# A minibinder against the molybdopterin synthase catalytic subunit

The starting design is an 89-residue minibinder that lays a four-stranded sheet against its target, the molybdopterin synthase catalytic subunit from Planctomycetota. All structures and outcomes here are computed predictions, plausible but untested by experiment.

Target sequence: MTKVGPGRISLESAVRRVGDNGSGGIAVFLGVVRDNDRGRRVSAIEYHAYPEMARAVLDRIEKDLRKRFPLGGVVLEHRTGRLKIGEASVIVAVSAPHRAEAFEACREGIERIKAELPVWKKEFGPGGVLWKEEQDLRRAKRRTVGASR

Starting binder sequence: MKTEEEVTKELKEVAKEIEEEEGRPFKLKIKFLPPPEDEETGYGLVIGNGKVSDEYADKLVDVFSEMFEDPVIIQASETKFFLMGKAKQ

Backbone model:
Amino acid sequence: MTKVGPGRISLESAVRRVGDNGSGGIAVFLGVVRDNDRGRRVSAIEYHAYPEMARAVLDRIEKDLRKRFPLGGVVLEHRTGRLKIGEASVIVAVSAPHRAEAFEACREGIERIKAELPVWKKEFGPGGVLWKEEQDLRRAKRRTVGASR
Amino acid sequence: MKTEEEVTKELKEVAKEIEEEEGRPFKLKIKFLPPPEDEETGYGLVIGNGKVSDEYADKLVDVFSEMFEDPVIIQASETKFFLMGKAKQ
């Protein structure tokens, strides 16, 4: 089960959704917004994505995890929109017959998301707002419209 | 229409040019994604390390557009960019 969108992440719901009578191990990674990024203070983060493609990436990650591990349930979700300090931005939840497979699949799931999921962010803090990623997106769209194809 | 293998090769050739010009490793991960459940269209995703200049972004988009439409390129950070699009078929 994969999701990219503005809805709040529910740990309890994710754990319930991966539940499987044949699985004795559940592993969860919850990524949360911190008040600091590389020494810069952060008061909020806004996550952006191309939702359809980001979900397609999560679907591929789930499929690959299921090929490598004997998983029961899988939940991969990334939140978009504005998040406050302490709010969850990403969840990886998996169930497996035994704890070893659950832990390894969960670890691989979050590593794949960090490497491959096409999300980008705007950070809010004392120094203002950083819109670097949005500006680059606008340039690509202008080129796409004006480019000879 | 070019194959996935041909498009991959051409994208990696551009990456090699960037690597030579900038004097640092420049690698691409290239993904051909089937349609998600309840959708009809697949997607292409290119993940590059580092910054991409306007000139090289144009080259990557041109190659990518052989197989994908509505391309979007985004510089997500100092060390990562994405190039994304919908499969033409």

At the centre, binder Phe82 and Met84 cover a hydrophobic patch formed by target Tyr50, Met53, Leu117 and Pro118. Binder Leu33, Pro36 and Tyr43 lie along the target helix bearing Ala56 and Arg60, while binder Lys31 pairs with target Glu116. On the other flank, binder Asp54 and Asp58 meet arginines near the target's C-terminus.

Each mutant is made from the template, meaning the best design so far, and compared with it. Substitutions always refer to the binder.

## The sheet face and the loop after strand 1

What happens to binding if we go with Ile74Lys, Lys80Glu and Phe82Tyr? It is predicted to get much weaker, and the mutant cannot be placed reliably. In the template, Ile74 rests on target Trp120 and Leu137, Phe82 on target Leu117 and Pro118, and Lys80 hydrogen-bonds to the target backbone at Lys114 and Ala115. Adding polar groups to greasy contacts and removing a hydrogen-bond donor could each be costly.

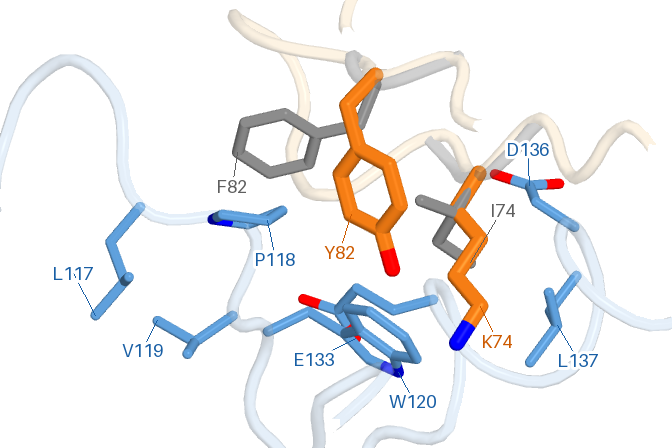
Ile74Lys and Phe82Tyr are overlaid on the template pose near target Leu117, Pro118, Trp120 and Leu137, with old side chains gray, new ones orange and target residues blue. Throughout, dashed lines are the polar contacts of just the one model drawn; only those that persist from model to model count as bonds in the text.

Do Pro36Leu and Ile47Val weaken binding? No, predicted binding looks unaffected, and the template stays. In the loop, Leu36 keeps proline's contact with target Ala56 and adds Glu52 and Arg55. On strand 2, the shorter Val47 only grazes target Glu116, against which isoleucine rests. A small gain and a small loss may cancel, or neither may matter.

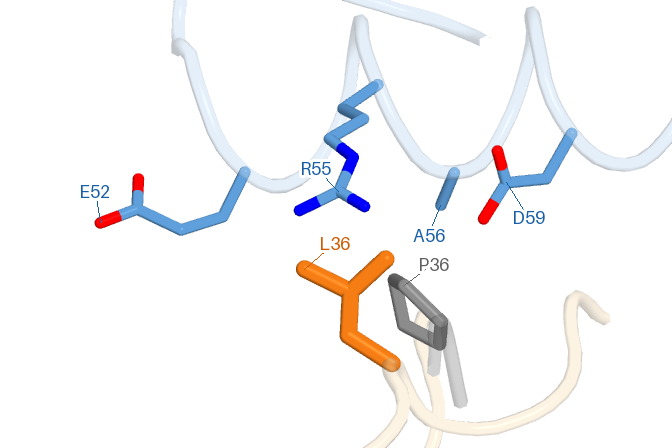
Pro36Leu is shown beside target Glu52, Arg55, Ala56 and Asp59.

Do Leu45Lys, Ile47Val and Asp70Lys weaken the interaction between the binder and the target? Yes, the modelled interaction weakens, and its geometry becomes uncertain. Binder Asp70 has no lasting target contact, and Val47 is tolerated in the previous mutant. Suspicion therefore falls on position 45, where leucine lightly brushes target Met53, Val57, Glu116 and Pro118. A full charge may be hard to bury in these mostly nonpolar surroundings.

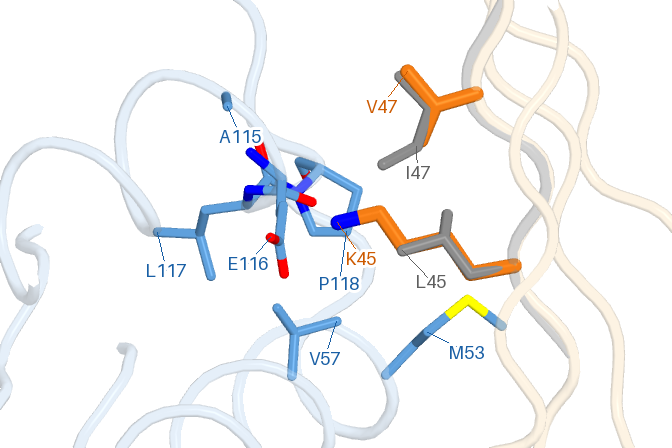
Leu45Lys and Ile47Val are overlaid on the template pose near target Met53, Val57, Glu116 and Pro118.

Are Glu37Pro, Glu39Asp and Ala76Tyr expected to be affinity-enhancing or affinity-reducing? They are expected to be strongly reducing, with no dependable pose. All three original residues make only glancing contacts: Glu37 with target Asp59, Glu39 with target Glu52, and Ala76 with target Trp120 and Glu133. Losing these explains little, though tyrosine might crowd the tryptophan or proline might distort the loop.

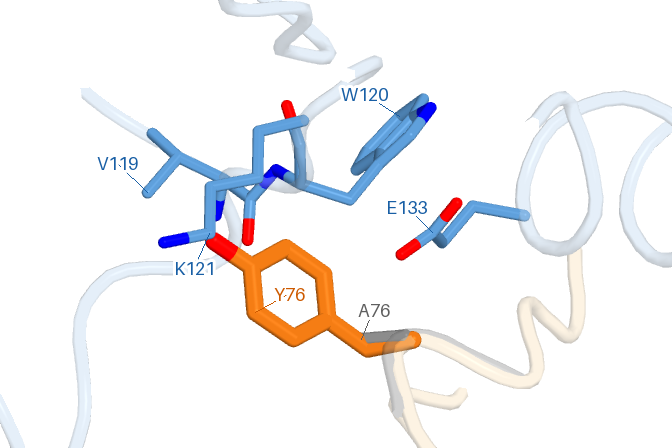
Ala76Tyr is overlaid on the template pose near target Val119, Trp120, Lys121 and Glu133.

What happens to affinity for the target when Thr8Ile, Pro34Tyr and Pro36Met are introduced into the binder? Predicted affinity rises sharply, and this mutant becomes the template. Where Pro34 merely skims target Arg60, Tyr34 forms a backbone hydrogen bond to it. Position 36 trades target Ala56 for Asp59 and Arg60, while position 8, in helix 1, stays out of contact.

The binder also shifts. Its Glu39 gains a salt bridge to target Arg60, despite approaching the like-charged Asp59, and some packing on target Glu52, Ala56 and Leu137 is lost. Removing two rigid prolines plausibly lets the loop gather around the arginine, but no substitution can be credited alone.

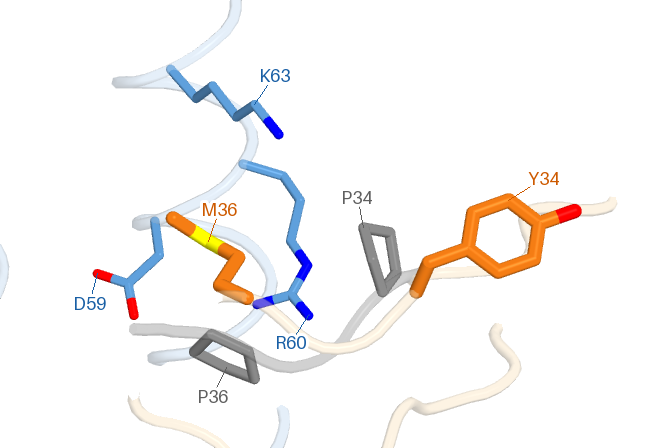
Pro34Tyr and Pro36Met are shown near target Asp59, Arg60 and Lys63, with the old binder overlaid on the new pose.

## The central strands and their connecting loops

What happens to binding with Tyr43Leu, Ile73Leu and Met84Ile? It is computed to get far weaker, leaving no trustworthy pose. In the template, Tyr43 covers target Met53 and Ala56, Ile73 meets target Lys141, and Met84 fits among target Tyr50, Met53 and Pro118. All three replacements are hydrophobic, so shape may be the problem: branched side chains cannot readily imitate a flat ring or a flexible methionine.

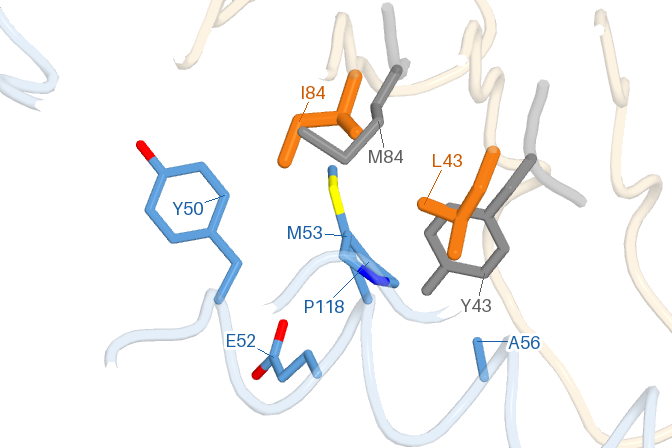
Met84Ile and Tyr43Leu are shown with target Tyr50, Met53, Ala56 and Pro118.

Do Tyr34Asp, Ile47Val and Pro71Val weaken binding? Yes, they are predicted to. Asp34 retains the backbone hydrogen bond to target Arg60, so that bond does not require tyrosine. Val47 gives up the packing on target Glu116, and loop position 71 remains marginal, brushing only target Arg143 where proline also brushes Lys141 and Arg142. These modest differences do not single out a cause.

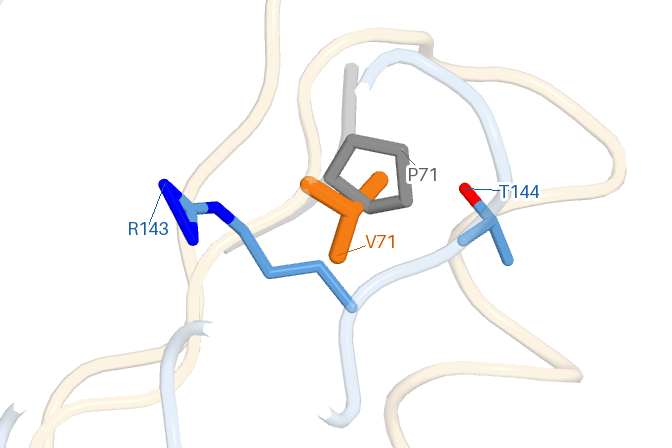
Pro71Val is shown beside target Arg143 and Thr144.

Do Tyr43Leu and Glu78Pro weaken the interaction with the target? Yes, the computed interaction weakens. Leu43 keeps target Met53 but no longer reaches Ala56, which binder Leu33 picks up. Binder Tyr34 and Met36 also lose their hold on target Arg60. Loop position 78 makes no regular contact in either form, so the missing aromatic ring is the likelier cause.

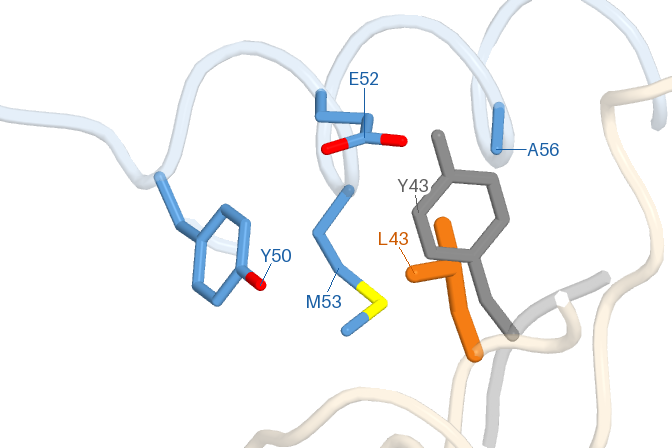
Tyr43Leu is shown with target Tyr50, Glu52, Met53 and Ala56.

Should Gly48Leu with Met84Ile enhance or reduce affinity? The pair is expected to reduce it greatly, and the binder's placement is unresolved. Gly48, on strand 2, does not engage the target, but a bulky side chain there could disturb the binder's own fold. Ile84 may again fit poorly where methionine reaches target Tyr50, Met53 and Pro118.

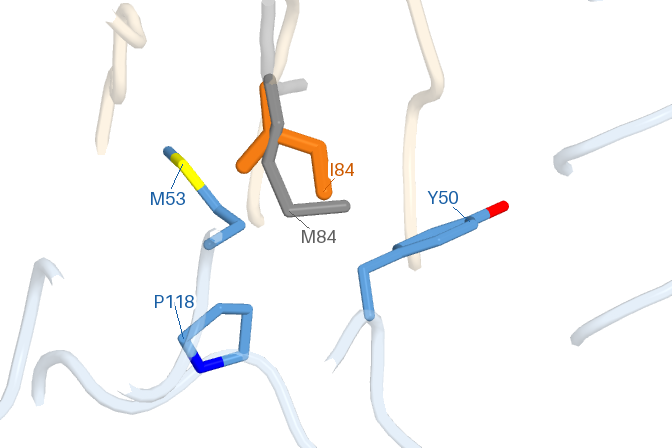
Met84Ile is shown among target Tyr50, Met53 and Pro118.

What happens to affinity when Leu33Gly, Met36Asp and Phe82Thr are introduced? Modelled affinity falls steeply, and no convincing pose emerges. Glycine removes the side chain lying on target Met53, Val57 and Arg60, while threonine removes the ring over target Leu117 and Pro118. Aspartate puts a negative charge where methionine touches target Asp59. Lost packing and repulsion could both contribute.

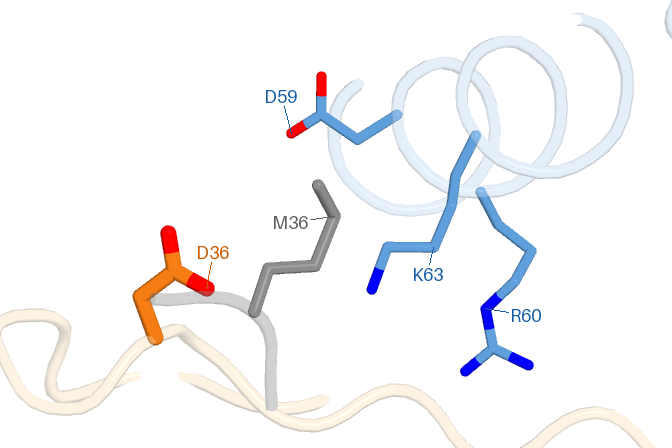
Met36Asp is shown near target Asp59, Arg60 and Lys63.

What happens to binding if we go with Pro35Ser and Ser77Thr? It is predicted to get much weaker. Only faint contacts disappear directly, those of Pro35 with target Arg60 and Ser77 with target Leu137. However, the binder moves, and although its Leu45 gains target Pro118, its Tyr34 and Met36 let go of target Arg60. Pro35 may brace the loop, though an effect of Thr77 on strand 3 cannot be excluded.

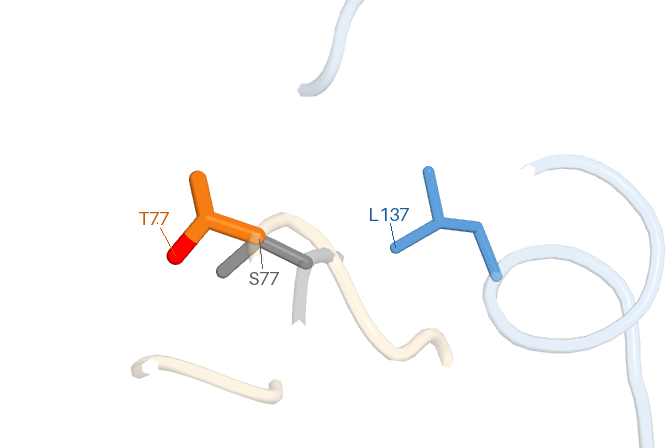
Ser77Thr is shown beside target Leu137.

Do Leu45Gln and Glu78Pro weaken binding? No, they are predicted to strengthen it, and both enter the template. Leu45 leans on target Met53, whereas Gln45 hydrogen-bonds to the backbone of target Glu116. Packing spreads too: binder Val72, Ile74 and Phe82 gain target Met53, Pro118 and Glu116 respectively, although binder Met84 leaves target Tyr50.

A neutral amide can plausibly satisfy the target backbone without the cost of burying lysine's charge. Pro78 has no lasting target contact and also appears in the weaker mutant with Tyr43Leu, which points toward Gln45, but a stiffer loop may help as well.

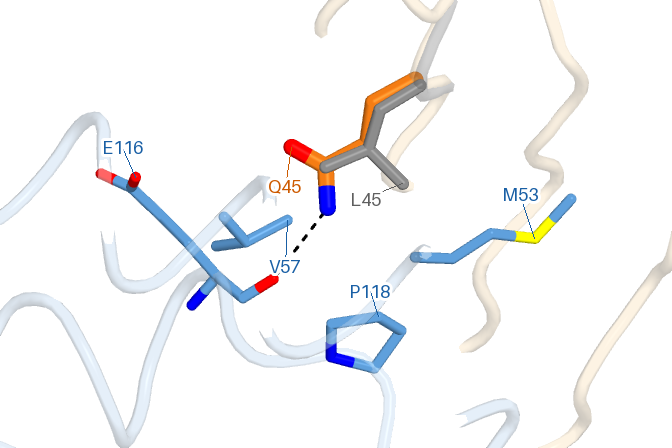
Leu45Gln is shown with target Met53, Val57, Glu116 and Pro118.

## The flanks of the sheet and helix 2

Do Tyr43Leu and Phe81Tyr weaken the interaction? Yes, severely in the prediction, with the pose left in doubt. Binder Phe81, on strand 4, is not a target contact, so any effect of the added hydroxyl is probably indirect. Tyr43 lies on target Met53 and Ala56, and every mutant with leucine there fares worse, suggesting that the ring matters.

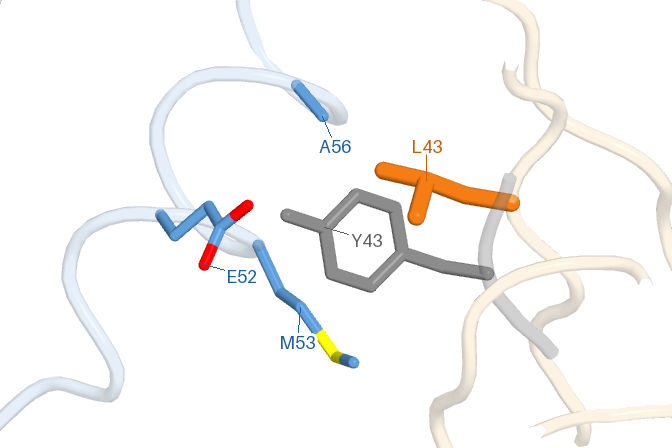
Tyr43Leu is shown against target Glu52, Met53 and Ala56.

Are Asp58Trp, Asp62Arg and Ile73Val expected to enhance or reduce affinity? They are expected to reduce it substantially. Positions 58 and 73 lose light contacts with target Arg142 and Ala140, while Arg62 newly reaches target Arg149. The binder repositions, pairing its Lys29 with target Glu116 but pulling Met36 off target Lys63 and Met84 off target Pro118. Making helix 2 more positive may suit the target's arginine-rich tail poorly.

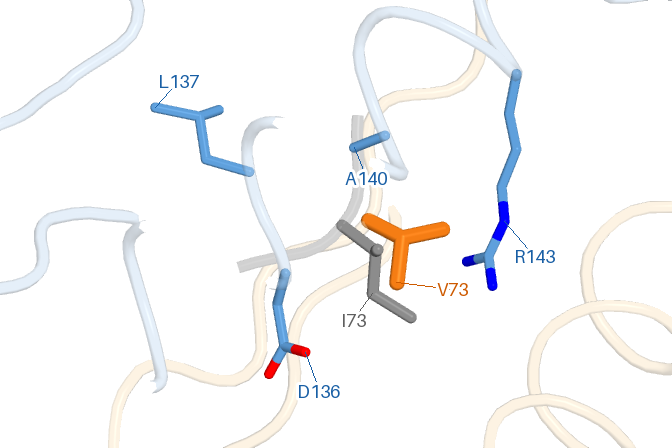
Ile73Val is shown near target Asp136, Leu137, Ala140 and Arg143.

What happens to affinity when the binder takes Tyr34Met, Glu39Asp and Asp58Leu? Computed affinity falls a long way. Met34 keeps the backbone bond to target Arg60, but Asp39 loses glutamate's salt bridge to it, perhaps for lack of reach. Leu58 drops a slight contact with target Arg142. In the altered pose, binder Val72 leaves target Tyr50 and Met53, and binder Ile74 leaves target Pro118. New packing by binder Tyr43, Gln45 and Met84 apparently does not compensate.

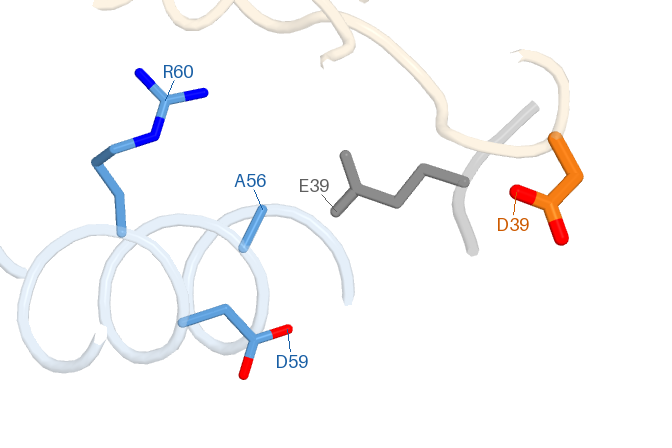
Glu39Asp is shown near target Ala56, Asp59 and Arg60.

What happens to binding with Leu33Val, Tyr43Asp and Phe82Leu? It is predicted to weaken greatly, with no clear docking position. Each substitution shrinks a packing residue: Leu33 on target Arg60, Tyr43 on target Met53 and Ala56, and Phe82 on target Glu116, Leu117 and Pro118. Asp43 also brings a charge to a nonpolar surface, probably adding to the cost.

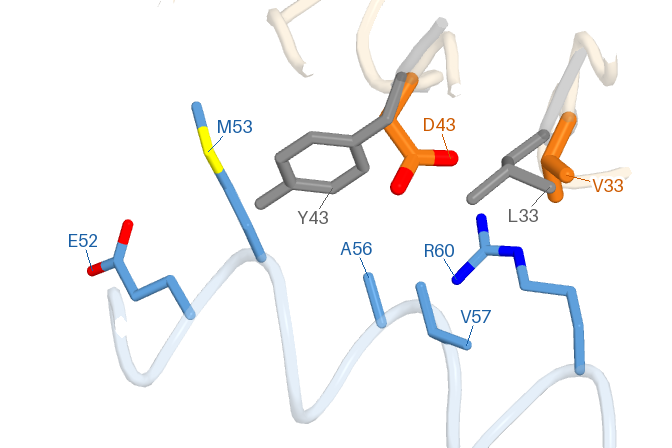
Tyr43Asp and Leu33Val are overlaid on the template pose near target Met53, Ala56, Val57 and Arg60.

Do Leu33Arg, Ser65Lys and Gln75Glu weaken binding? Yes, modelled binding is far weaker, and the arrangement is unreliable. Leu33 sits against target Arg60, so an arginine in its place could be repelled. Binder Ser65 is out of contact and Gln75 only skims target Trp120 and Leu137, making position 33 the most plausible source of the loss.

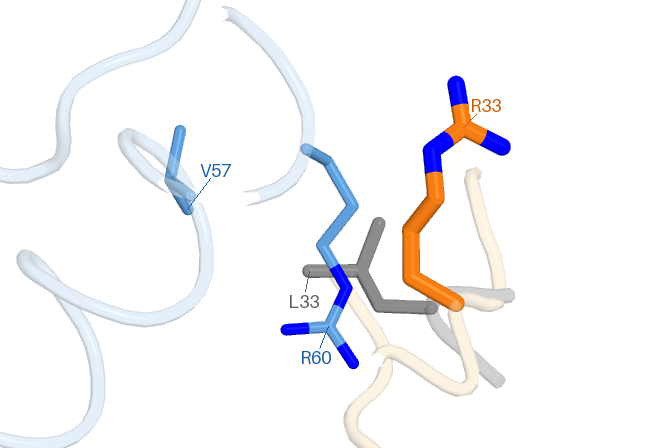
Leu33Arg is overlaid on the template pose beside target Val57 and Arg60.

## The whole interface

The best design carries Thr8Ile, Pro34Tyr, Pro36Met, Leu45Gln and Glu78Pro. It is predicted to bind far better than the starting design, and its interface is modelled with confidence.

Final binder sequence: MKTEEEVIKELKEVAKEIEEEEGRPFKLKIKFLYPMEDEETGYGQVIGNGKVSDEYADKLVDVFSEMFEDPVIIQASPTKFFLMGKAKQ

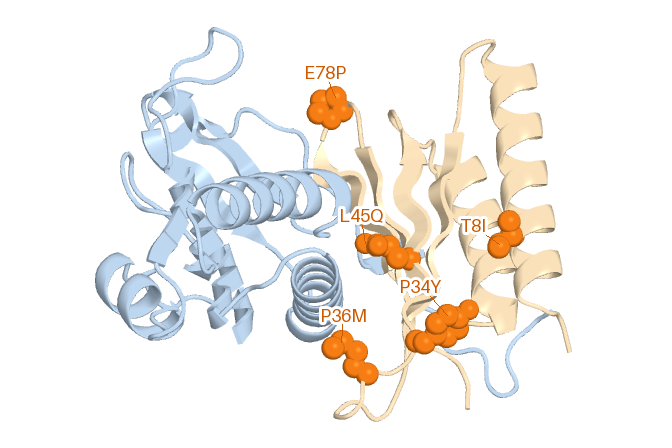
The final complex is shown with the target pale blue, the binder pale orange and the side chains that differ from the start as orange spheres.

The predictions favor a hydrophobic sheet face, with binder Val72, Ile74, Phe82 and Met84 covering the surface around target Tyr50, Met53, Pro118 and Trp120, and an aromatic Tyr43 over target Met53 and Ala56. Beside that patch they favor hydrogen-bond donors for the target backbone from Lys114 to Glu116, supplied by binder Lys80 and a neutral Gln45, along with a positive Lys31 to pair with target Glu116.

Target Arg60 is the other focus. The favored binder surrounds it with nonpolar side chains at 33 and 36, a backbone hydrogen bond from 34 and a glutamate at 39, while retaining Pro35. At the rim, binder Asp54 and Lys86 complement target Arg139 and Glu52.

The predictions disfavor smaller side chains at binder positions 33, 43 and 82, isoleucine at 84, charges at 33, 36, 43, 45 and 74, and stripping acidic residues from helix 2. Because every mutant combines substitutions, these preferences are inferences, firmest where the same pattern recurs, as it does at Tyr43.